Q: What surface does this antibody Fv cover on its target, a thioesterase from an unclassified Helicobacter?

Target sequence: MEEEQYNFDDINELKIYKKINKELCGEIAEIEPNKAIVKFTPSEKMIIDDSMIIHYGFVFSSASFCAMAAVNKPNSMIIYSEVKFLSPIELGNEVTFKANSLQSDLKKREVLVEGFLYNIKIFDAIFHIVVFEKSMFKIDFKSIT

Starting Fv: VH: EVQLVESGGGLVQPKGSLKLSCAASGFKFSVFEMNWVRQAPGKGLEWVARIRSKALGGVTYYADSVKDRFTISRDDSQSMLYLQMNNLKTEDTAMYYCVRDQFLYWGQGTSVTVSS VL: DIQMTQSPASLSASVGETVTITCRASGNIFRVLAWFQQKQGKSPQLLVYNAKRLLDGVPSRFSGSGSGTQYSLKINSLQPEDFGSYYCQHNYNNPVTFGGGTKLEIK

Computed backbone of the complex, before any changes:
Amino acid sequence: MEEEQYNFDDINELKIYKKINKELCGEIAEIEPNKAIVKFTPSEKMIIDDSMIIHYGFVFSSASFCAMAAVNKPNSMIIYSEVKFLSPIELGNEVTFKANSLQSDLKKREVLVEGFLYNIKIFDAIFHIVVFEKSMFKIDFKSIT
Amino acid sequence: EVQLVESGGGLVQPKGSLKLSCAASGFKFSVFEMNWVRQAPGKGLEWVARIRSKALGGVTYYADSVKDRFTISRDDSQSMLYLQMNNLKTEDTAMYYCVRDQFLYWGQGTSVTVSS
Amino acid sequence: DIQMTQSPASLSASVGETVTITCRASGNIFRVLAWFQQKQGKSPQLLVYNAKRLLDGVPSRFSGSGSGTQYSLKINSLQPEDFGSYYCQHNYNNPVTFGGGTKLEIK
């Protein structure tokens, strides 16, 4: 109660991943309860070879960041993802990731993430994110899976 | 549907000023960088200016030909892009286009004529 | 700054012919190169991005190629609707620059 009142303006502020590498994972363009938008700008260090194609791991890292930002809760982690890489991206391709968390009152959240280049969907995923009541380092993960 | 509609063009004398506007709709304006591109009559395309999204610091960039005379700005609450043009020269005569981020979406343009 | 040198400045060809337009960058642009078509009195339209990738809806008779500093646009089996002006553009860094353009005229 009290923290939500203090955080009215902070509802639209990232509360986790404060040390995220923005150059590798992208930047928050918008954040709201259960929603986030991340702008991902590939850099030369992400290319796989002379094709200029961006390693899929960097694409996924930005998408997963967007999913976590849509939940925006301390003590949360991704436990499952199903991902479709619908088109490769290359150097100079700025991707807009959009995440929507489907059920905000559950301990386990489903988050849909879509990625767009030139308004063409190039990435589609669902993330399952668990929100714990206490630090993840004190949790027996076998008891929650 | 993405739409970009420029306005504010017209006839202006050398050393005069003019402010161009671009009304954006059909997308979340605040998350996209925006550009101005111009085309002098019978000539090619020339990139003029860029403004990044607010999330990326709203940083601006200019072509050397307009640096220190033109100012690009944005109003995200109204979904408006602006180009303030000062100390206009005859070589600034052109059609001015509002263009979104990776140059897929272009407005119809607004015509600026700088003539004595 | 990176400058784009486009050639030829004008080109005449007959329907059914194959034409090639070239663009040279003054420095490596890592295939962050686009091709635009502009019909008389219209805004430019994006055809090709990342040197060789066709935007959806662009006919397959268009193809782009190149790397480093050398790029080209090829139009196979030229159609009447293909005439107009063509521009290359790099968007690798600021400032963004366009080539000088190629006016393609159908005989």
């Amino acid at each position: 109660m009290e923290e939500e009142q203090y955080n009215f303006d902070d509802i639209n502020e990232l509360k986790i991943y404060k040390k995220i590498n923005k150059e590798l994972c992208g930047e928050i363009a918008e954040i709201e309860p259960n929603k986030a938008i991340v702008k991902f700008t590939p850099s030369e260090k992400m290319i796989i070879d002379d094709s200029m194609i961006i390693h899929y791991g960097f694409v996924f890292s930005s998408a997963s960041f967007c999913a976590m930002a849509a939940v925006n809760k301390p003590n949360s982690m991704i436990i499952y993802s199903e991902v479709k890489f619908l088109s490769p991206i290359e150097l100079g391709n700025e991707v807009t990731f959009k995440a929507n968390s489907l059920q905000s009152d559950l301990k386990k959240r489903e988050v849909l993430v879509e990625g767009f280049l030139y308004n063409i969907k190039i990435f589609d995923a669902i993330f399952h994110i668990v929100v714990f009541e206490k630090s993840m380092f004190k949790i027996d993960f076998k008891s929650i899976t | 549907e993405v739409q970009l509609v420029e306005s504010g063009g017209g006839l202006v004398q050398p050393k005069g000023s003019l402010k161009l506007s671009c009304a954006a709709s059909g997308f979340k304006f605040s998350v996209f960088e925006m550009n101005w591109v111009r085309q002098a009559p019978g000539k090619g395309l020339e990139w003029v200016a860029r403004i990044r999204s607010k999330a990326l610091g709203g940083v601006t960039y200019y072509a050397d030909s307009v640096k220190d005379r033109f100012t690009i700005s944005r109003d995200d609450s109204q979904s408006m892009l602006y180009l303030q043009m000062n100390n206009l020269k005859t070589e600034d005569t052109a059609m001015y286009y509002c263009v979104r981020d990776q140059f897929l979406y272009w407005g119809q343009g607004t015509s600026v004529t700088v003539s004595s | 700054d990176i400058q784009m040198t486009q050639s030829p400045a004008s080109l005449s060809a007959s329907v059914g012919e194959t034409v090639t337009i070239t663009c040279r960058a003054s420095g490596n642009i890592f295939r962050v190169l686009a091709w635009f078509q502009q019909k008389q009195g219209k805004s430019p339209q994006l055809l090709v991005y990342n040197a060789k990738r066709l935007l959806d809806g662009v006919p397959s008779r268009f193809s782009g190629s190149g790397s480093g500093t050398q790029y080209s646009l090829k139009i196979n089996s030229l159609q009447p609707e293909d005439f107009g002006s063509y521009y290359c553009q790099h968007n690798y860094n600021n400032p963004v620059t366009f080539g000088g353009g190629t006016k393609l005229e159908i005989k």

A: VH covers strands bearing target E27, A29, E30, I37 and K39. VL covers target E44 and the loops around D50 to M52 and S87 to N93. Both chains meet at target Y118. Numbering runs sequentially along each chain. All structures and binding outcomes here are computed, not measured. Each mutant is compared with the template, the best design so far.

Q: Take VH L to K at position 56 and VL N to Y at position 50. The leucine rests on target E27; the asparagine touches target E90 and hydrogen-bonds to N93 and the L91 backbone. Stronger binder, weaker binder, or no change?

A: A much weaker binder is predicted, with no reliable pose. Tyrosine may be too bulky to reproduce asparagine's hydrogen bonds, though either substitution could be responsible.

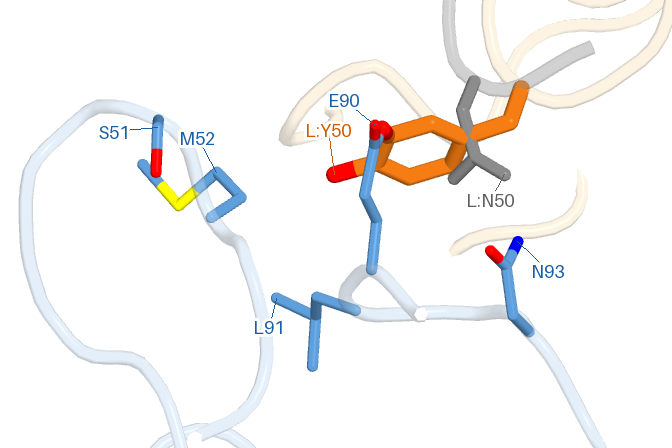
VL N to Y at position 50 near target E90, L91 and N93, with the old side chain gray, the new one orange and target residues blue. The close-ups each come from a single predicted structure, whose polar contacts are dashed; some don't hold up in repeat predictions, and the text doesn't count them.

Q: VH D101 sits near the like-charged target E94, and VL F30 lies against target M52 and L91. Does VH D to H at position 101, with VL F to N at position 30, affect binding at all?

A: Yes, it greatly weakens predicted binding, leaving the placement uncertain. Any relief of repulsion may be outweighed by putting polar asparagine against a hydrophobic patch.

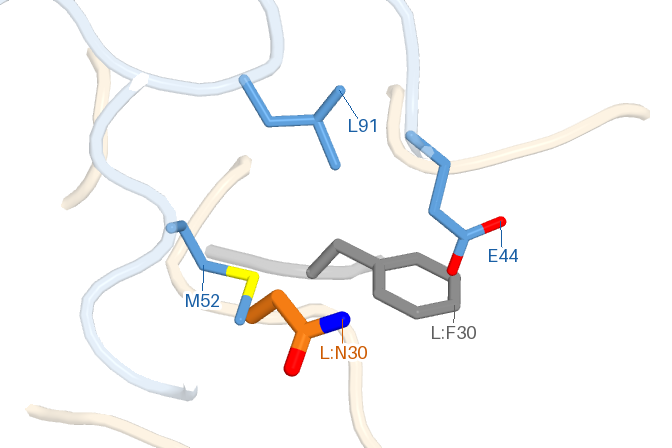
VL F to N at position 30 near target E44, M52 and L91.

Q: Predict how VH V to I at position 31 and VL F to L at position 30 affect complex formation. The valine touches target A29 and I37 and makes a backbone hydrogen bond with K39; the phenylalanine covers target M52 and L91.

A: Complex formation is predicted to be favoured, and this becomes the template. Isoleucine packs against target A29, I37 and K39. Leucine keeps M52 and L91 and adds target E44, against which VL Y92 now also packs. Both sites stay hydrophobic, perhaps with a better fit.

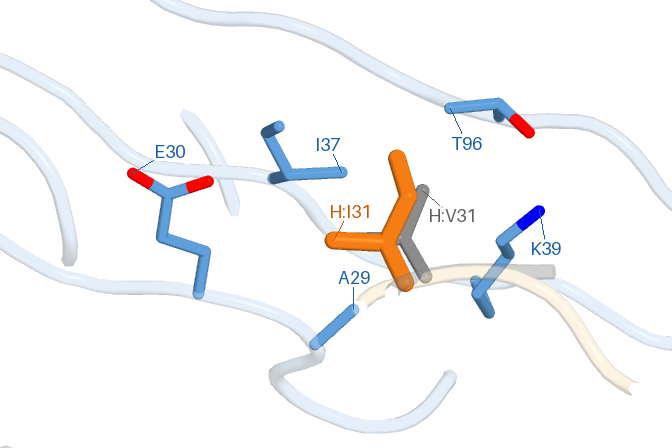
VH V to I at position 31 near target A29, I37 and K39.

Q: VH I31 now contacts target A29, I37 and K39, while framework VL Y49 leans on target Y118. Is the binder worse after VH I to E at position 31 and VL Y to Q at position 49?

A: Yes, it is predicted to bind far worse, without a dependable pose. A charge on a hydrophobic patch and a lost aromatic contact are both plausible costs.

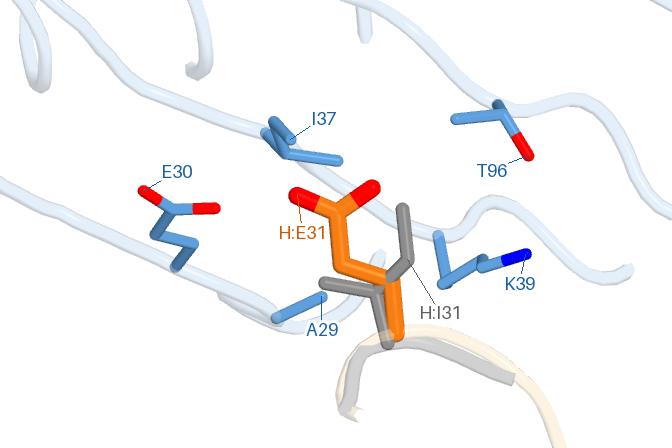
VH I to E at position 31 near target A29, I37 and K39, overlaid on the template's pose.

Q: Consider VH I to F at position 31, on that same patch, and VH F to M at position 32, whose ring only grazes target K39. Stronger, weaker or unchanged?

A: Much weaker in the prediction, and no convincing complex emerges. A ring may crowd position 31, or VH F32 may support the shape of CDR-H1.

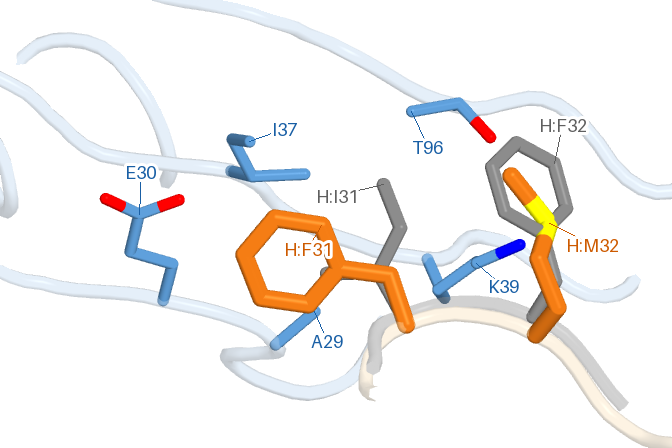
VH I to F at position 31 and F to M at position 32 near target A29, I37 and K39.

Q: In CDR-L2, VL K52 brushes target E90 and VL L55 has no lasting contact. Do K to R at position 52 and L to I at position 55 do anything to binding?

A: Yes, they strengthen predicted binding, and both join the template. Arginine forms a salt bridge with target E90 and a hydrogen bond to the S51 backbone, while isoleucine meets target Y118. The broader charged group and the shifted branch may each improve the fit.

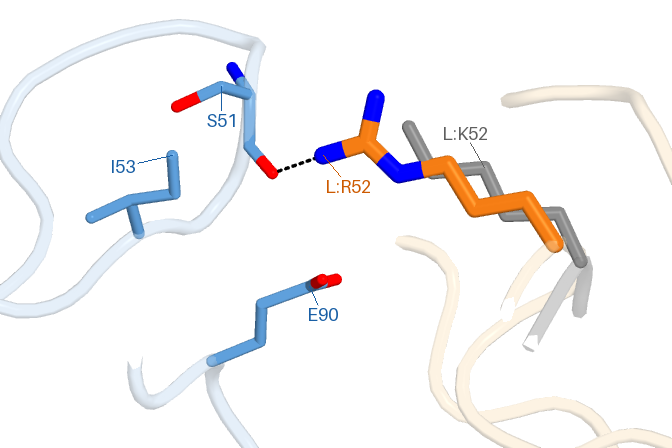
VL K to R at position 52 near target S51, I53 and E90.

Q: VH L56 contacts target E27, and VL Y92 packs against and hydrogen-bonds to target E44. What happens to complex formation with VH L to Y at position 56 and VL Y to H at position 92?

A: It is predicted to be disfavoured. The new tyrosine keeps target E27 and adds packing and a backbone hydrogen bond at K39, but histidine hardly reaches target E44. That loss may outweigh the gain.

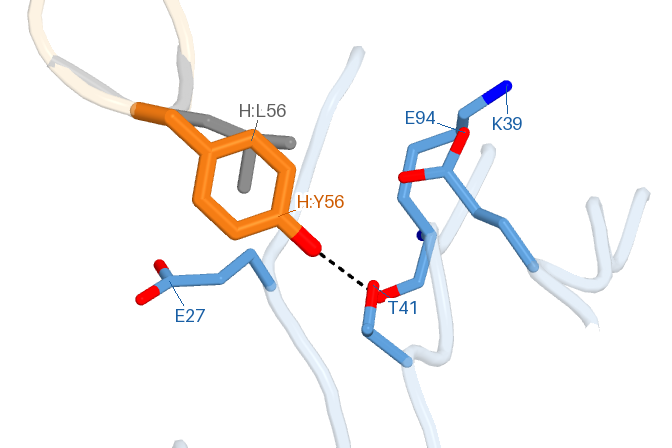
VH L to Y at position 56 near target E27 and K39.

Q: VL R31 hydrogen-bonds to the target D50 backbone and touches M52; VL I55 touches target Y118. Is binding worse with R to I at position 31 and I to R at position 55?

A: Yes, far worse by prediction, with no trustworthy pose. Isoleucine's side chain cannot donate a hydrogen bond, and arginine may fit poorly beside target Y118.

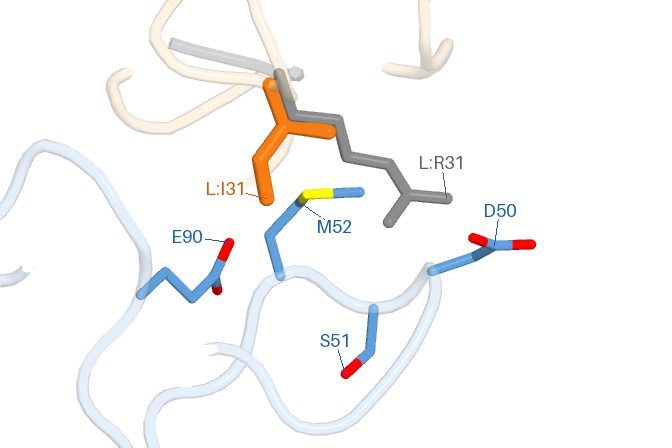
VL R to I at position 31 near target D50, S51 and M52, overlaid on the template's pose.

Q: Sort VH R to S at position 100, with VL Y to A at position 49, as stronger, weaker or unchanged. The arginine skims target N119, and the tyrosine packs against target Y118.

A: Much weaker, as modelled, and the pose is unresolved. Alanine probably leaves a gap beside target Y118, though the arginine could also be supporting CDR-H3.

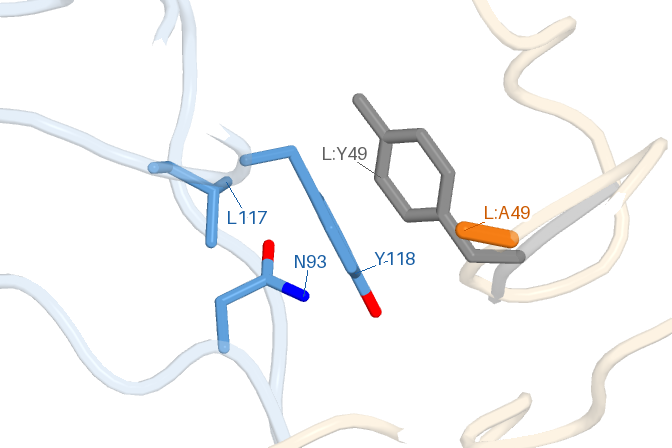
VL Y to A at position 49 near target N93, L117 and Y118, overlaid on the template's pose.

Q: VL Y49 contacts target Y118, while VL R53 hydrogen-bonds to target S87 and pairs with E90. Do Y to D at position 49 and R to K at position 53 matter for binding?

A: Yes, predicted binding drops sharply, with no credible docking. Aspartate swaps a ring for negative charge near an acidic surface, and lysine may not bridge both partners as arginine does.

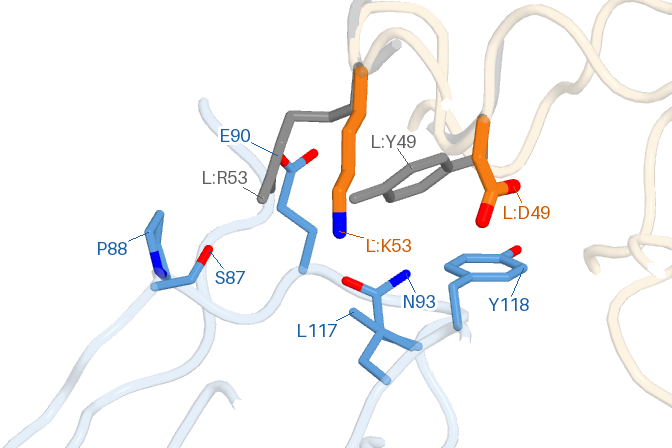
VL Y to D at position 49 and R to K at position 53 near target S87, E90 and Y118, overlaid on the template's pose.

Q: Predict the effect of VH Q to G at position 102 and VL L to Y at position 30. The glutamine touches target E94 and Y118, hydrogen-bonding to the E94 backbone; the leucine touches target E44, M52 and L91.

A: Complex formation is predicted to be strongly disfavoured, and no pose is secure. Glycine removes a contacting side chain and may loosen CDR-H3, while tyrosine may overfill the leucine's site.

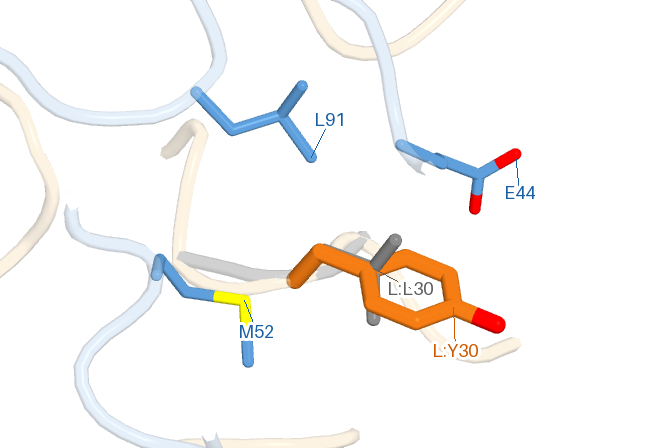
VL L to Y at position 30 near target E44, M52 and L91.

Q: Is the binder worse with VH I to N at position 31 and VL L to H at position 30? The isoleucine covers target A29 and I37, with a backbone hydrogen bond at K39; the leucine covers target E44, M52 and L91.

A: Yes, it is expected to bind far worse, with no clear placement. Two largely hydrophobic contacts receive polar side chains, a likely mismatch.

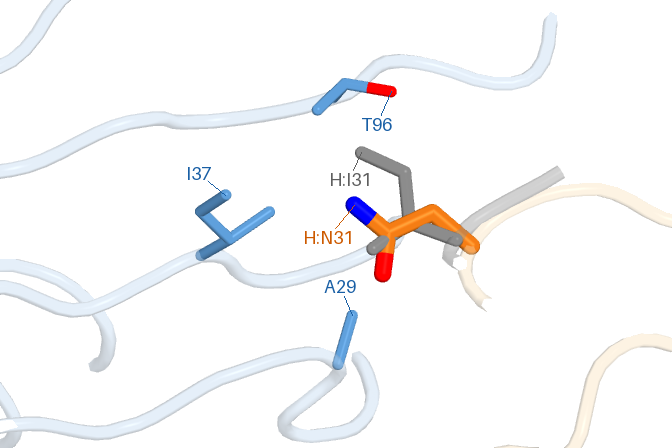
VH I to N at position 31 near target A29, I37 and T96.

Q: At those same two contacts, take VH I to V at position 31 and VL L to F at position 30, the starting residues. Stronger, weaker or unchanged?

A: Weaker, the prediction says. Valine still touches target A29, I37 and K39, whereas phenylalanine keeps M52 and L91 but misses E44. This agrees with the earlier gain without separating the two substitutions.

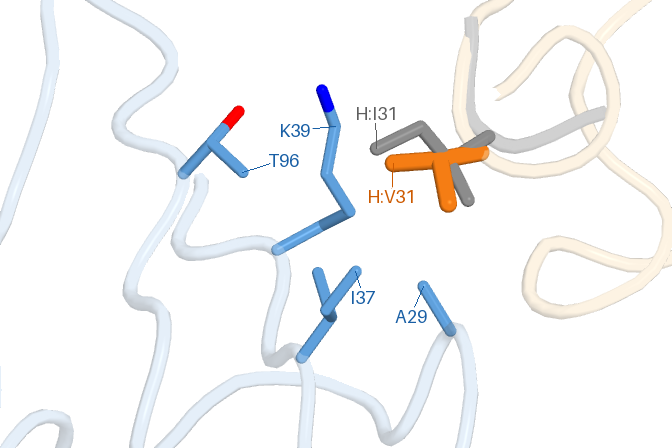
VH I to V at position 31 near target A29, I37 and K39.

Q: VH A55 sits against target A29, and VL R31 contacts target M52 and the D50 backbone. Do VH A to L at position 55 and VL R to L at position 31 change binding?

A: Yes, they severely weaken it in the model, which settles on no firm pose. Leucine may be too large beside target A29, and in VL it gives up arginine's hydrogen bonding.

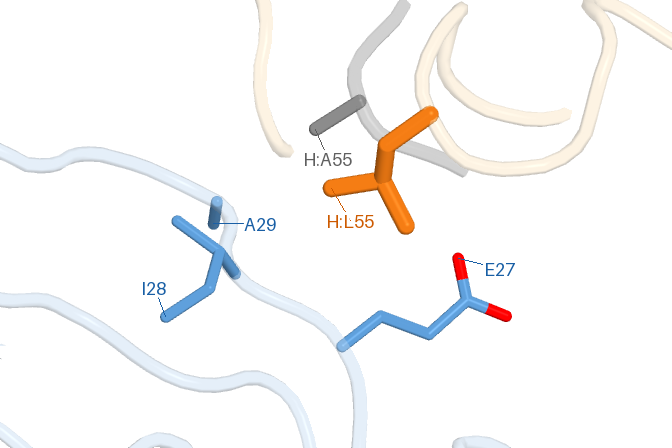
VH A to L at position 55 near target E27, I28 and A29.

Q: VL N50 engages target E90, L91 and N93, and VL R52 engages target S51 and E90. How do N to R at position 50 and R to M at position 52 affect complex formation?

A: It is predicted to be disfavoured, and the Fv docks differently. The new arginine touches target L112 and I126 and pairs with D124, but lies near positive K121; methionine just grazes target E82. Losing the original polar network may explain the move.

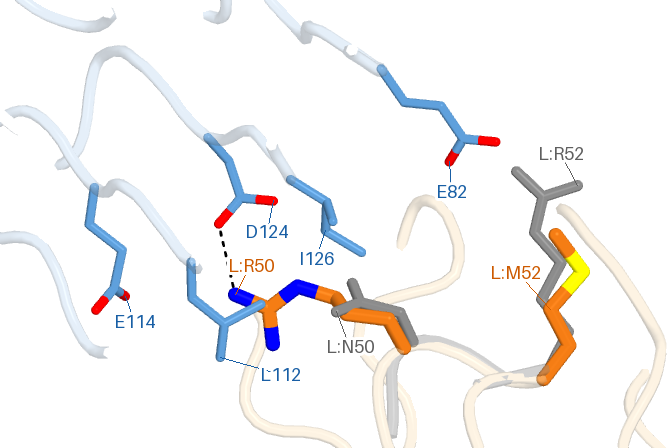
VL N to R at position 50 and R to M at position 52 near target E82, L112, D124 and I126, with the template laid onto the mutant's pose.

Q: VH K28 forms a salt bridge with target E30, and VL L30 touches target E44, M52 and L91. Is binding worse after VH K to N at position 28 and VL L to F at position 30?

A: Yes, it is predicted to be worse. Asparagine offers target E30 only a neutral hydrogen bond, and phenylalanine again misses target E44. Either loss could contribute.

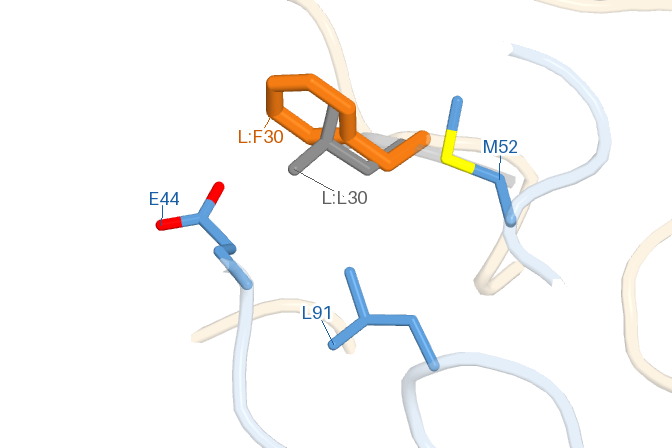
VL L to F at position 30 near target E44, M52 and L91.

Q: Neither VH S30 nor VL N91 holds a steady target contact. With VH S to R at position 30 and VL N to Y at position 91, is the binder stronger, weaker or unchanged?

A: Stronger by prediction, so this becomes the template. Arginine forms a salt bridge with target E30, and tyrosine packs against target G92. The longer side chains probably span gaps while leaving existing contacts in place.

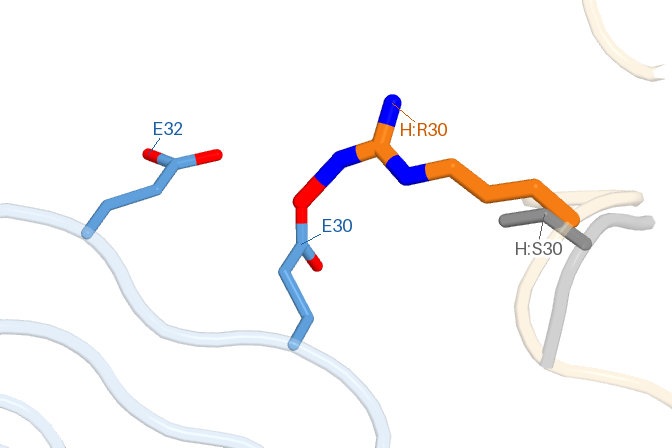
VH S to R at position 30 near target E30 and E32.

Q: Which design comes out best overall?

A: That last mutant, carrying VH R30 and I31 with VL L30, R52, I55 and Y91. It is predicted to bind far better than the starting Fv, although its interface is only moderately certain and the target contacts of VL R52 do not persist in it.

Final Fv: VH: EVQLVESGGGLVQPKGSLKLSCAASGFKFRIFEMNWVRQAPGKGLEWVARIRSKALGGVTYYADSVKDRFTISRDDSQSMLYLQMNNLKTEDTAMYYCVRDQFLYWGQGTSVTVSS VL: DIQMTQSPASLSASVGETVTITCRASGNILRVLAWFQQKQGKSPQLLVYNARRLIDGVPSRFSGSGSGTQYSLKINSLQPEDFGSYYCQHYYNNPVTFGGGTKLEIK

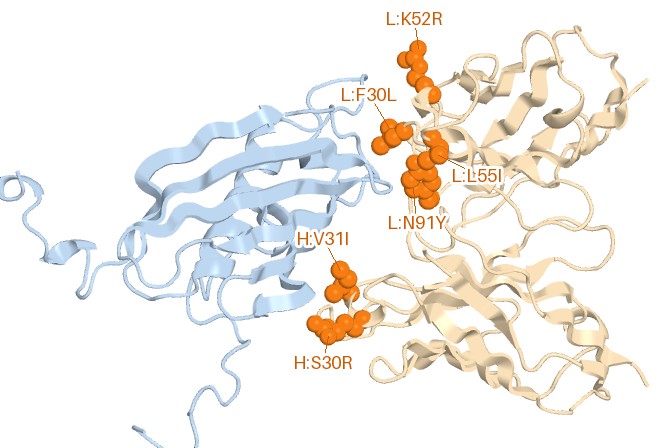
The final complex, with the target pale blue, the binder pale orange and side chains that differ from the start as orange spheres.

Q: What does this target want from a binder?

A: The predictions favour positive side chains facing its glutamates: VH K28 and R30 at target E30, and VL R53 at target E90. They favour medium aliphatic residues on its hydrophobic patches, VH I31 at target A29 and I37 and VL L30 at target M52 and L91, with a small residue at VH position 55.

Target Y118 is best left surrounded by VL L46, Y49 and I55 and VH Q102 and L104, with VL Y91 against target G92. The favoured designs also keep the hydrogen bonds of VL R31, N50 and Y92.

The predictions argue against polar or aromatic residues at VH position 31 and VL position 30, removing the ring of VL Y49, and disturbing the polar network around target E90. Because every mutant carries two substitutions, each single-position preference remains an inference.